Editing a minibinder against a Clostridioides FliH/SctL family protein

Target sequence: MKNQANLILLQANEKMTEYIKEKNKEIVRLAINMASSVLKKHFEDEESMSDLLKQIIQDYEGSSSFIVRCNSFYKDNIEKEFELFKEETSLKSSVFVIADDSIDKGNAIIQKENGRIIVGIDCAMEKLKEELLGE

Starting binder sequence: MDSLLLLVAALALVIAEFVLLAMRSDSETSDESYRRIARSIVRMLREMQGDDDDDDDEEEVEELARLLRRAFRN

The target is a FliH/SctL family protein from Clostridioides, or possibly one domain of it. The site is largely nonpolar, with the target's small A31 and A35 lying among the bulkier L30, M34, V38 and L39. The 74-residue binder lays helix 1 along this surface, while helix 2 meets the target around N24 and helix 3 reaches target A124, L128 and E131. All structures and binding effects here are computed, not measured, and may be mistaken.

Each variant is made from the best design so far, called the parent, and compared with it. Edited residues always belong to the binder.

The first variant is V19->M + R24->N + L68->V. In the parent, V19 rests on target L39 and M125, R24 meets target Q55, and L68 grazes target L128. Predicted affinity falls sharply. The binder can no longer be placed reliably, so there are no new contacts to show which edit is responsible.

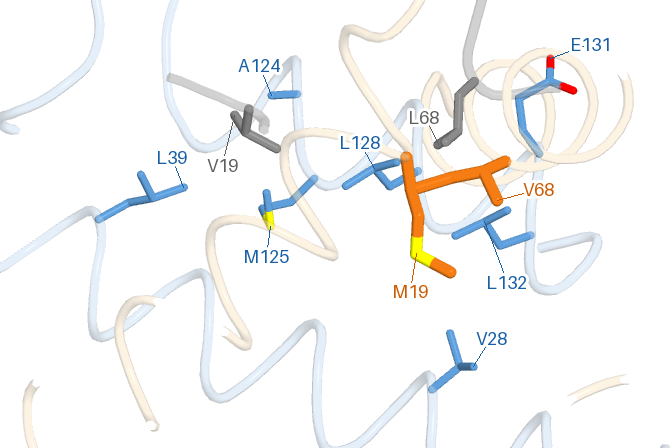
V19->M and L68->V are overlaid on the parent's pose near target L39, M125 and L128, with old side chains gray, new ones orange and target residues blue. Only one of the repeated predictions is pictured each time, with dashes for its possible hydrogen bonds; the text goes by what most predictions agree on, which may be fewer bonds.

Next comes L13->M + L67->K. L13 lies against target V38, and L67 only brushes target E131. Computed binding goes up greatly, and this variant becomes the parent. M13 keeps the contact with target V38, K67 settles against target E131, and binder L4 and L7 now reach target I27. Lysine plausibly suits an acidic neighbor better than leucine does, although no salt bridge appears and either edit could contribute.

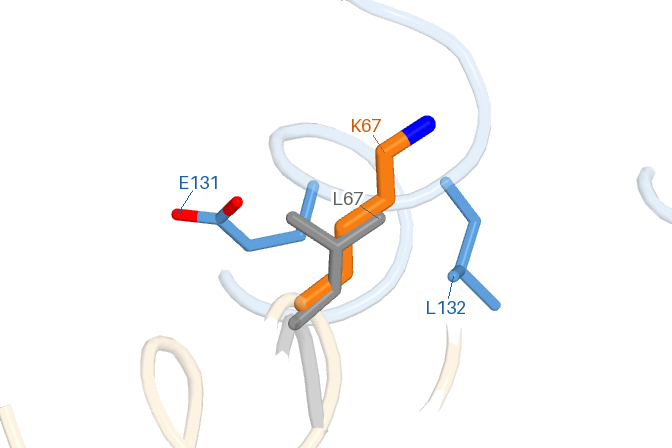
L67->K is shown beside target E131 and L132.

I15->L + M48->F + R70->E changes all three helices. I15 touches target A31 and A35, M48 touches target I27, and R70 forms a salt bridge with target E131. Predicted affinity rises, and all three edits are carried forward. L15 now spans two target helices, touching A31 and I32 on one and L128 and L132 on the other. F48 stays on target I27, while E70 has no lasting partner. Leucine branches farther from the backbone than isoleucine, and its broader packing here may outweigh the lost salt bridge.

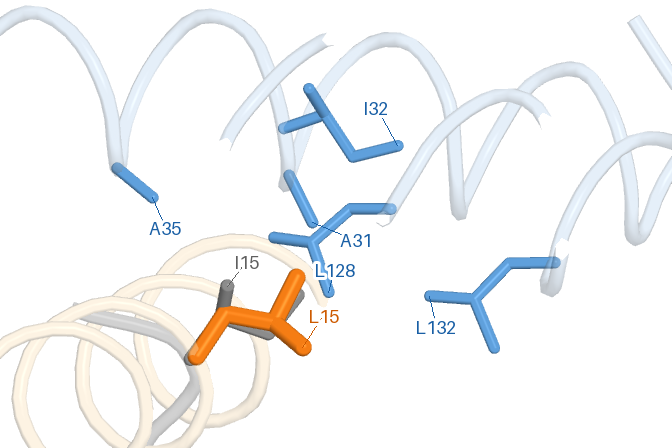
I15->L sits among target A31, I32, A35, L128 and L132.

L15->S + R24->Y + Q49->A + F72->Y replaces that bridging leucine along with R24 and Q49, which hydrogen-bond to target Q55 and N24 respectively, and F72, which lies on target A124, K127 and L128. Computed binding goes down steeply, with no dependable pose. Losing nonpolar packing and hydrogen bonds together is a likely cause.

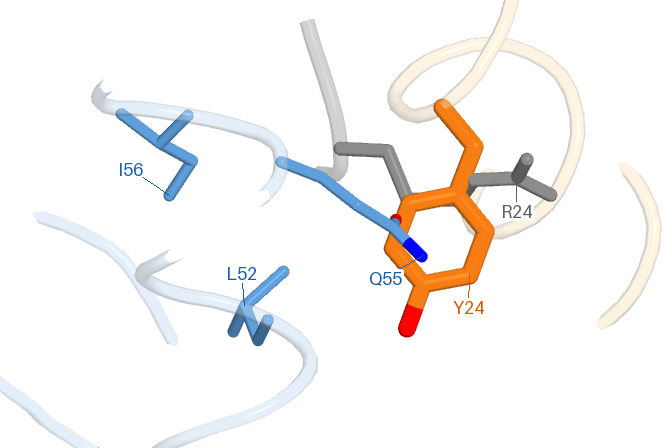
R24->Y is overlaid on the parent's pose near target L52, Q55 and I56.

A10->G + A22->M edits two alanines that make no steady contact with the target. Predicted affinity falls. Neither new residue reaches the target, but binder L11 loses target V28 and binder L15 loses target L132. The effect seems indirect: flexible glycine may loosen helix 1, or the larger methionine may nudge it.

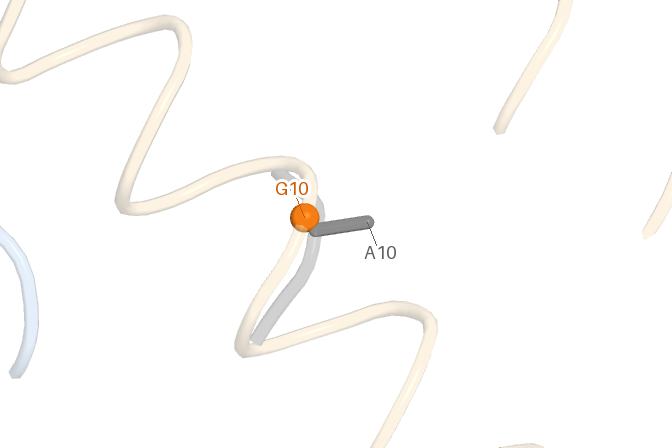
A10->G is shown with no target residue close enough to draw.

In L11->M + F18->N + F48->Y + F72->Y, the old residues touch, in order, target V28 and A31, target L128, target I27, and the target patch of A124, K127 and L128. The result is a large fall in predicted affinity. The binder shifts, and although M11 adds target I27, none of N18, Y48 and Y72 holds a contact. These nonpolar surfaces probably suit phenylalanine better than its more polar replacements.

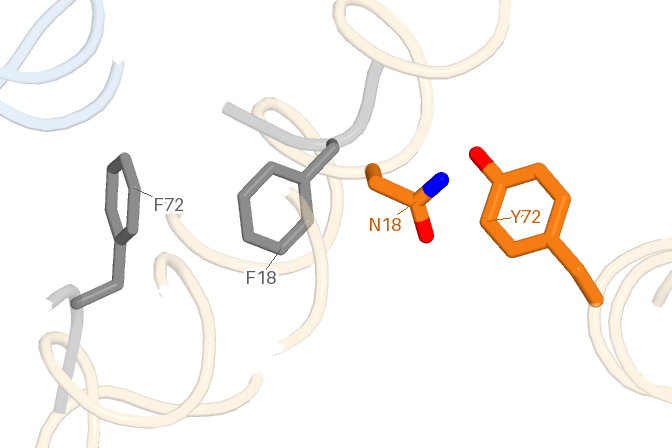
F72->Y and F18->N are shown with the parent overlaid on the variant's pose.

Of the residues edited in A22->M + M44->N + L64->T, only L64 touches the target, at L132. Computed binding goes far down. T64 merely skims that leucine, and binder L15 loses target L128 and L132. Polar replacements at 44 and 64 may weaken the packing that holds the binder's helices in position.

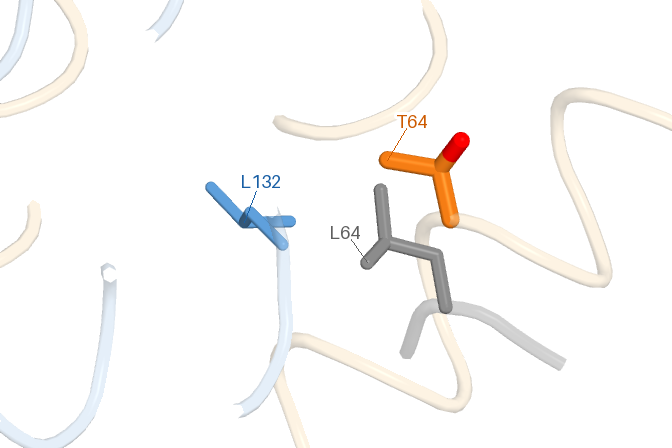
L64->T is shown next to target L132.

L7->M + A71->G + F72->Y alters both ends of the binder. L7 touches target I27, A71 touches target E131 and hydrogen-bonds through its backbone to target K127, and F72 covers target A124, K127 and L128. Predicted affinity falls heavily, leaving the placement uncertain. Glycine could fray helix 3, and the tyrosine hydroxyl could be costly to bury.

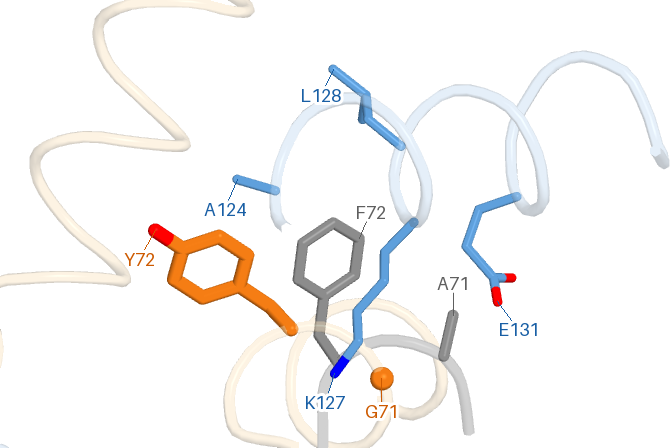
F72->Y and A71->G appear with target A124, K127, L128 and E131.

The next variant is L4->K + A16->R + Q49->V. L4 rests on target I27, A16 nestles among target A35, V38 and L39, and Q49 meets target I20 and N24. Computed binding goes down sharply, and no clear pose emerges. A long, charged arginine in alanine's small nonpolar space is a natural suspect, though it is not tested alone.

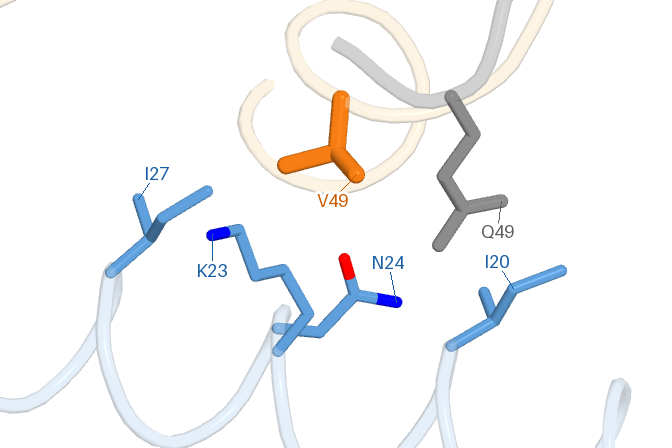
Q49->V is shown near target I20, K23, N24 and I27.

L11->I + A16->T puts beta-branched residues where L11 touches target V28 and A31 and where A16 touches target A35, V38 and L39. Predicted affinity falls. I11 loses target V28, T16 loses target A35, and binder L15 parts from target L128 and L132. The altered shapes may change how helix 1 seats.

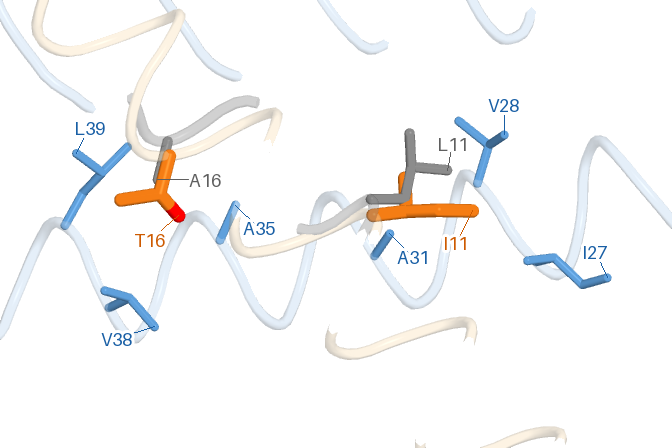
A16->T and L11->I appear with target V28, A31, A35, V38 and L39.

A16->T + E70->R repeats the edit beside target A35, V38 and L39 and restores arginine where E70 has no steady contact. Computed binding is about unchanged, so the parent stays. R70 regains its salt bridge to target E131, while T16 touches target V38 and L39. Threonine seems tolerable, which casts suspicion on I11 in the previous variant, though opposing effects could be cancelling here.

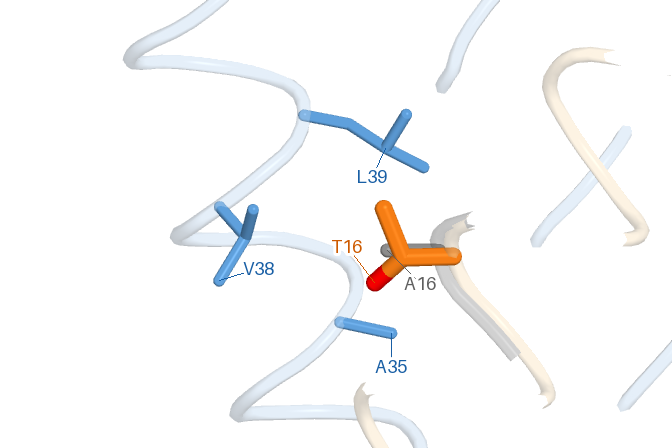
A16->T is shown against target A35, V38 and L39.

Now consider V8->W + A12->F + V19->M + L45->E. V8 and A12 both sit against target A31 and M34, V19 touches target L39, A124 and L128, and L45 touches target V28. Predicted affinity falls steeply, without a trustworthy pose. The large rings probably cannot fit where the helices run close, and glutamate is a poor partner for valine.

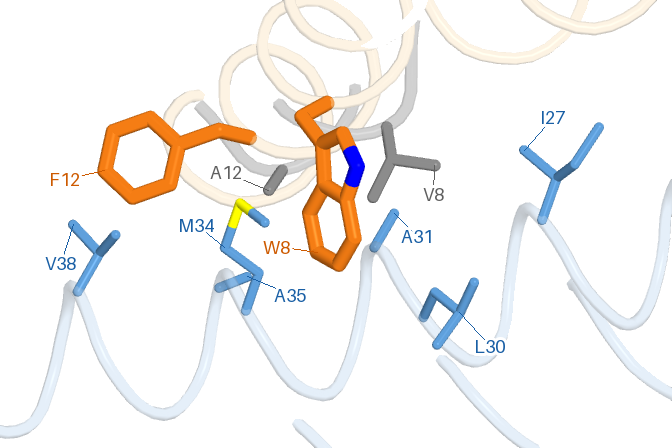
V8->W and A12->F are overlaid on the parent's pose near target L30, A31, M34 and A35.

A22->M + Y34->L changes two residues with no lasting hold on the target. Computed binding goes down by a wide margin. The replacements make no steady contact either, yet binder L11 loses target V28 and binder L15 loses target L128 and L132. A disturbance within the binder is plausible. Every variant carrying M22 does worse than its parent, but none isolates it.

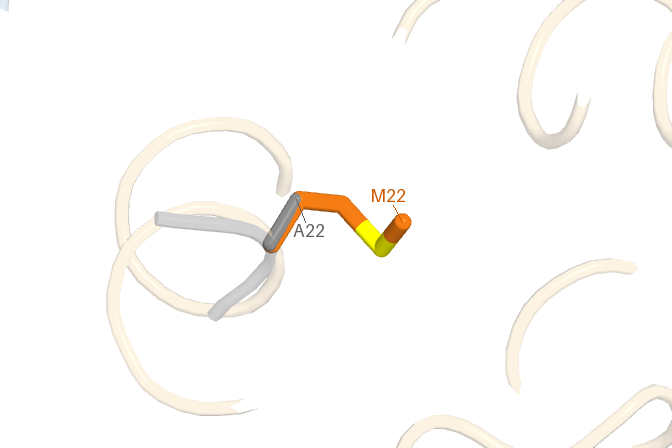
A22->M is shown with no target residue near enough to include.

In V8->Y + L20->K + S25->Q, V8 starts against target L30, A31 and M34, L20 lies on target L39, H42 and F43, and S25 hydrogen-bonds to target D59. Predicted affinity falls greatly, and the binder finds no convincing position. Crowding at 8 or a charge in the mostly nonpolar setting of 20 could explain it.

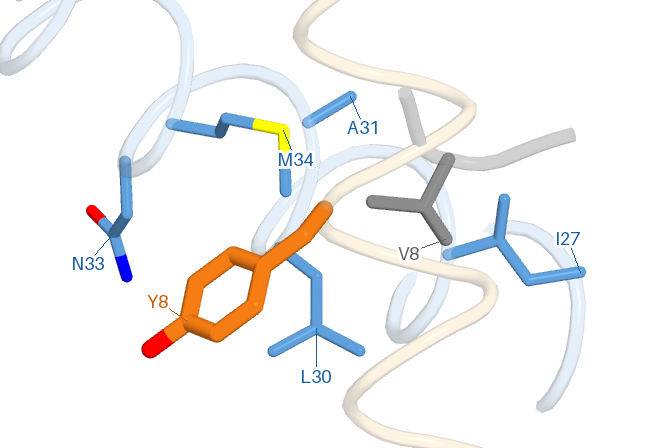
V8->Y is overlaid on the parent's pose near target I27, L30, A31 and M34.

R24->K + A71->D edits two hydrogen-bonding positions. R24 bonds to target Q55 and the backbone of target I56, while A71 bonds to target K127 and touches target E131. Computed binding goes down heavily. K24 still touches target Q55 but loses the hydrogen bonds. D71 keeps its backbone bond but brings a negative charge close to target E130 and E131, so repulsion probably contributes.

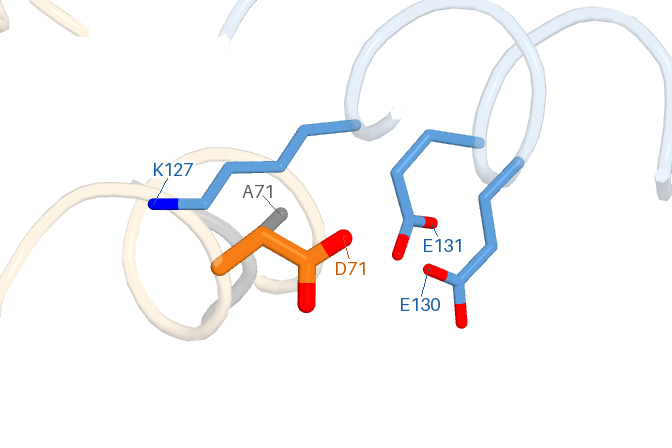
A71->D is shown with target K127, E130 and E131.

F18->N + K67->L replaces the ring resting on target L128 and the lysine lying against target E131. A large fall in predicted affinity follows, and the pose becomes unreliable. The starting design holds a pose with L67, and both variants with N18 fare badly, so the missing ring is a reasonable suspect. Losing the lysine may matter too.

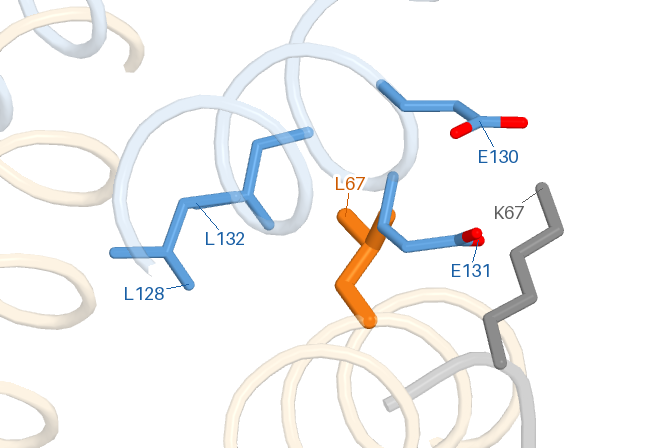
K67->L is overlaid on the parent's pose near target L128, E130, E131 and L132.

V8->Y + L15->Q + A71->Y + F72->Y acts on both sides of the site. V8 and L15 share target A31, L15 and F72 share target L128, and A71 meets target K127 and E131. Computed binding goes far down, with no settled placement. Added bulk and a polar glutamine amid nonpolar residues are both likely burdens.

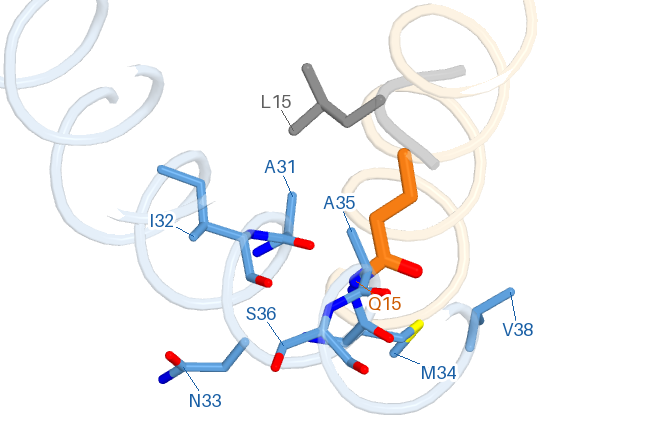
L15->Q is overlaid on the parent's pose near target A31, I32 and A35.

V8->I + L11->A + M23->W changes the sizes of nonpolar side chains. V8 and L11 flank target A31, and M23 fits among target F43, L52, V119 and G120. Predicted affinity falls sharply, and no pose can be trusted. Tryptophan may overfill the space that flexible methionine occupies, while alanine may leave a gap at 11.

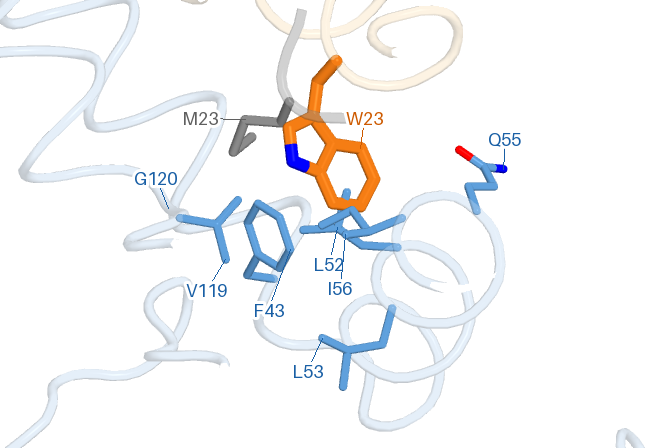
M23->W is overlaid on the parent's pose among target F43, L52, V119 and G120.

In M1->S + A16->T + S25->G + F48->A, M1 has no steady partner, A16 touches target A35, V38 and L39, S25 hydrogen-bonds to target D59, and F48 rests on target I27. Computed binding goes up, and the variant becomes the parent. S1 stays free, T16 touches target V38 and L39, and G25 and A48 only graze the target. Binder L45 gains target N24 and binder A71 packs against target K127, but other contacts vanish, so the contacts do not clearly explain the gain.

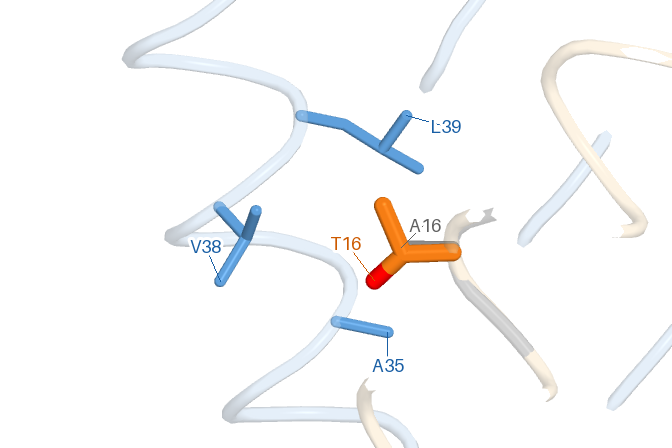
A16->T appears beside target A35, V38 and L39.

This variant is the best overall, with a confidently modelled interface and predicted affinity far above the start. It carries M1->S + L13->M + I15->L + A16->T + S25->G + M48->A + L67->K + R70->E.

Final binder sequence: SDSLLLLVAALAMVLTEFVLLAMRGDSETSDESYRRIARSIVRMLREAQGDDDDDDDEEEVEELARKLREAFRN

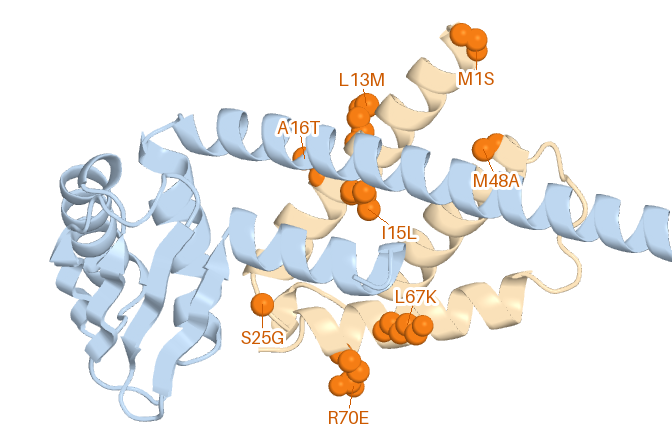
The final complex is shown with the target pale blue, the binder pale orange and side chains that differ from the start as orange spheres.

The predictions favor a binder whose first helix presents a closely fitted nonpolar face. That means small side chains at 8 and 12 against target A31 and M34, leucine at 11, and leucine at 15 to bridge target I32 and L128. Alanine or threonine suits position 16, binder V19 and L20 cover target L39, and methionine at 23 fits beside target F43 and L52. Around target L128 and L132, the favored designs keep phenylalanine at 18 and 72 and leucine at 64. At the polar edges they have arginine at 24 by target Q55, and lysine at 67 and alanine at 71 by target E131. Neither a salt bridge from 70 nor a large residue at 48 appears necessary.

The predictions disfavor variants with aromatic bulk at binder positions 8, 12 or 23, more polar side chains at 15, 18, 64 or 72, charges at 16, 20 or 45, or an acid at 71. Binder positions without steady target contact, such as 10, 22 and 34, also call for care, perhaps because they keep the helices aligned. Since every variant combines edits, these preferences are inferences from computed patterns rather than established effects of single residues.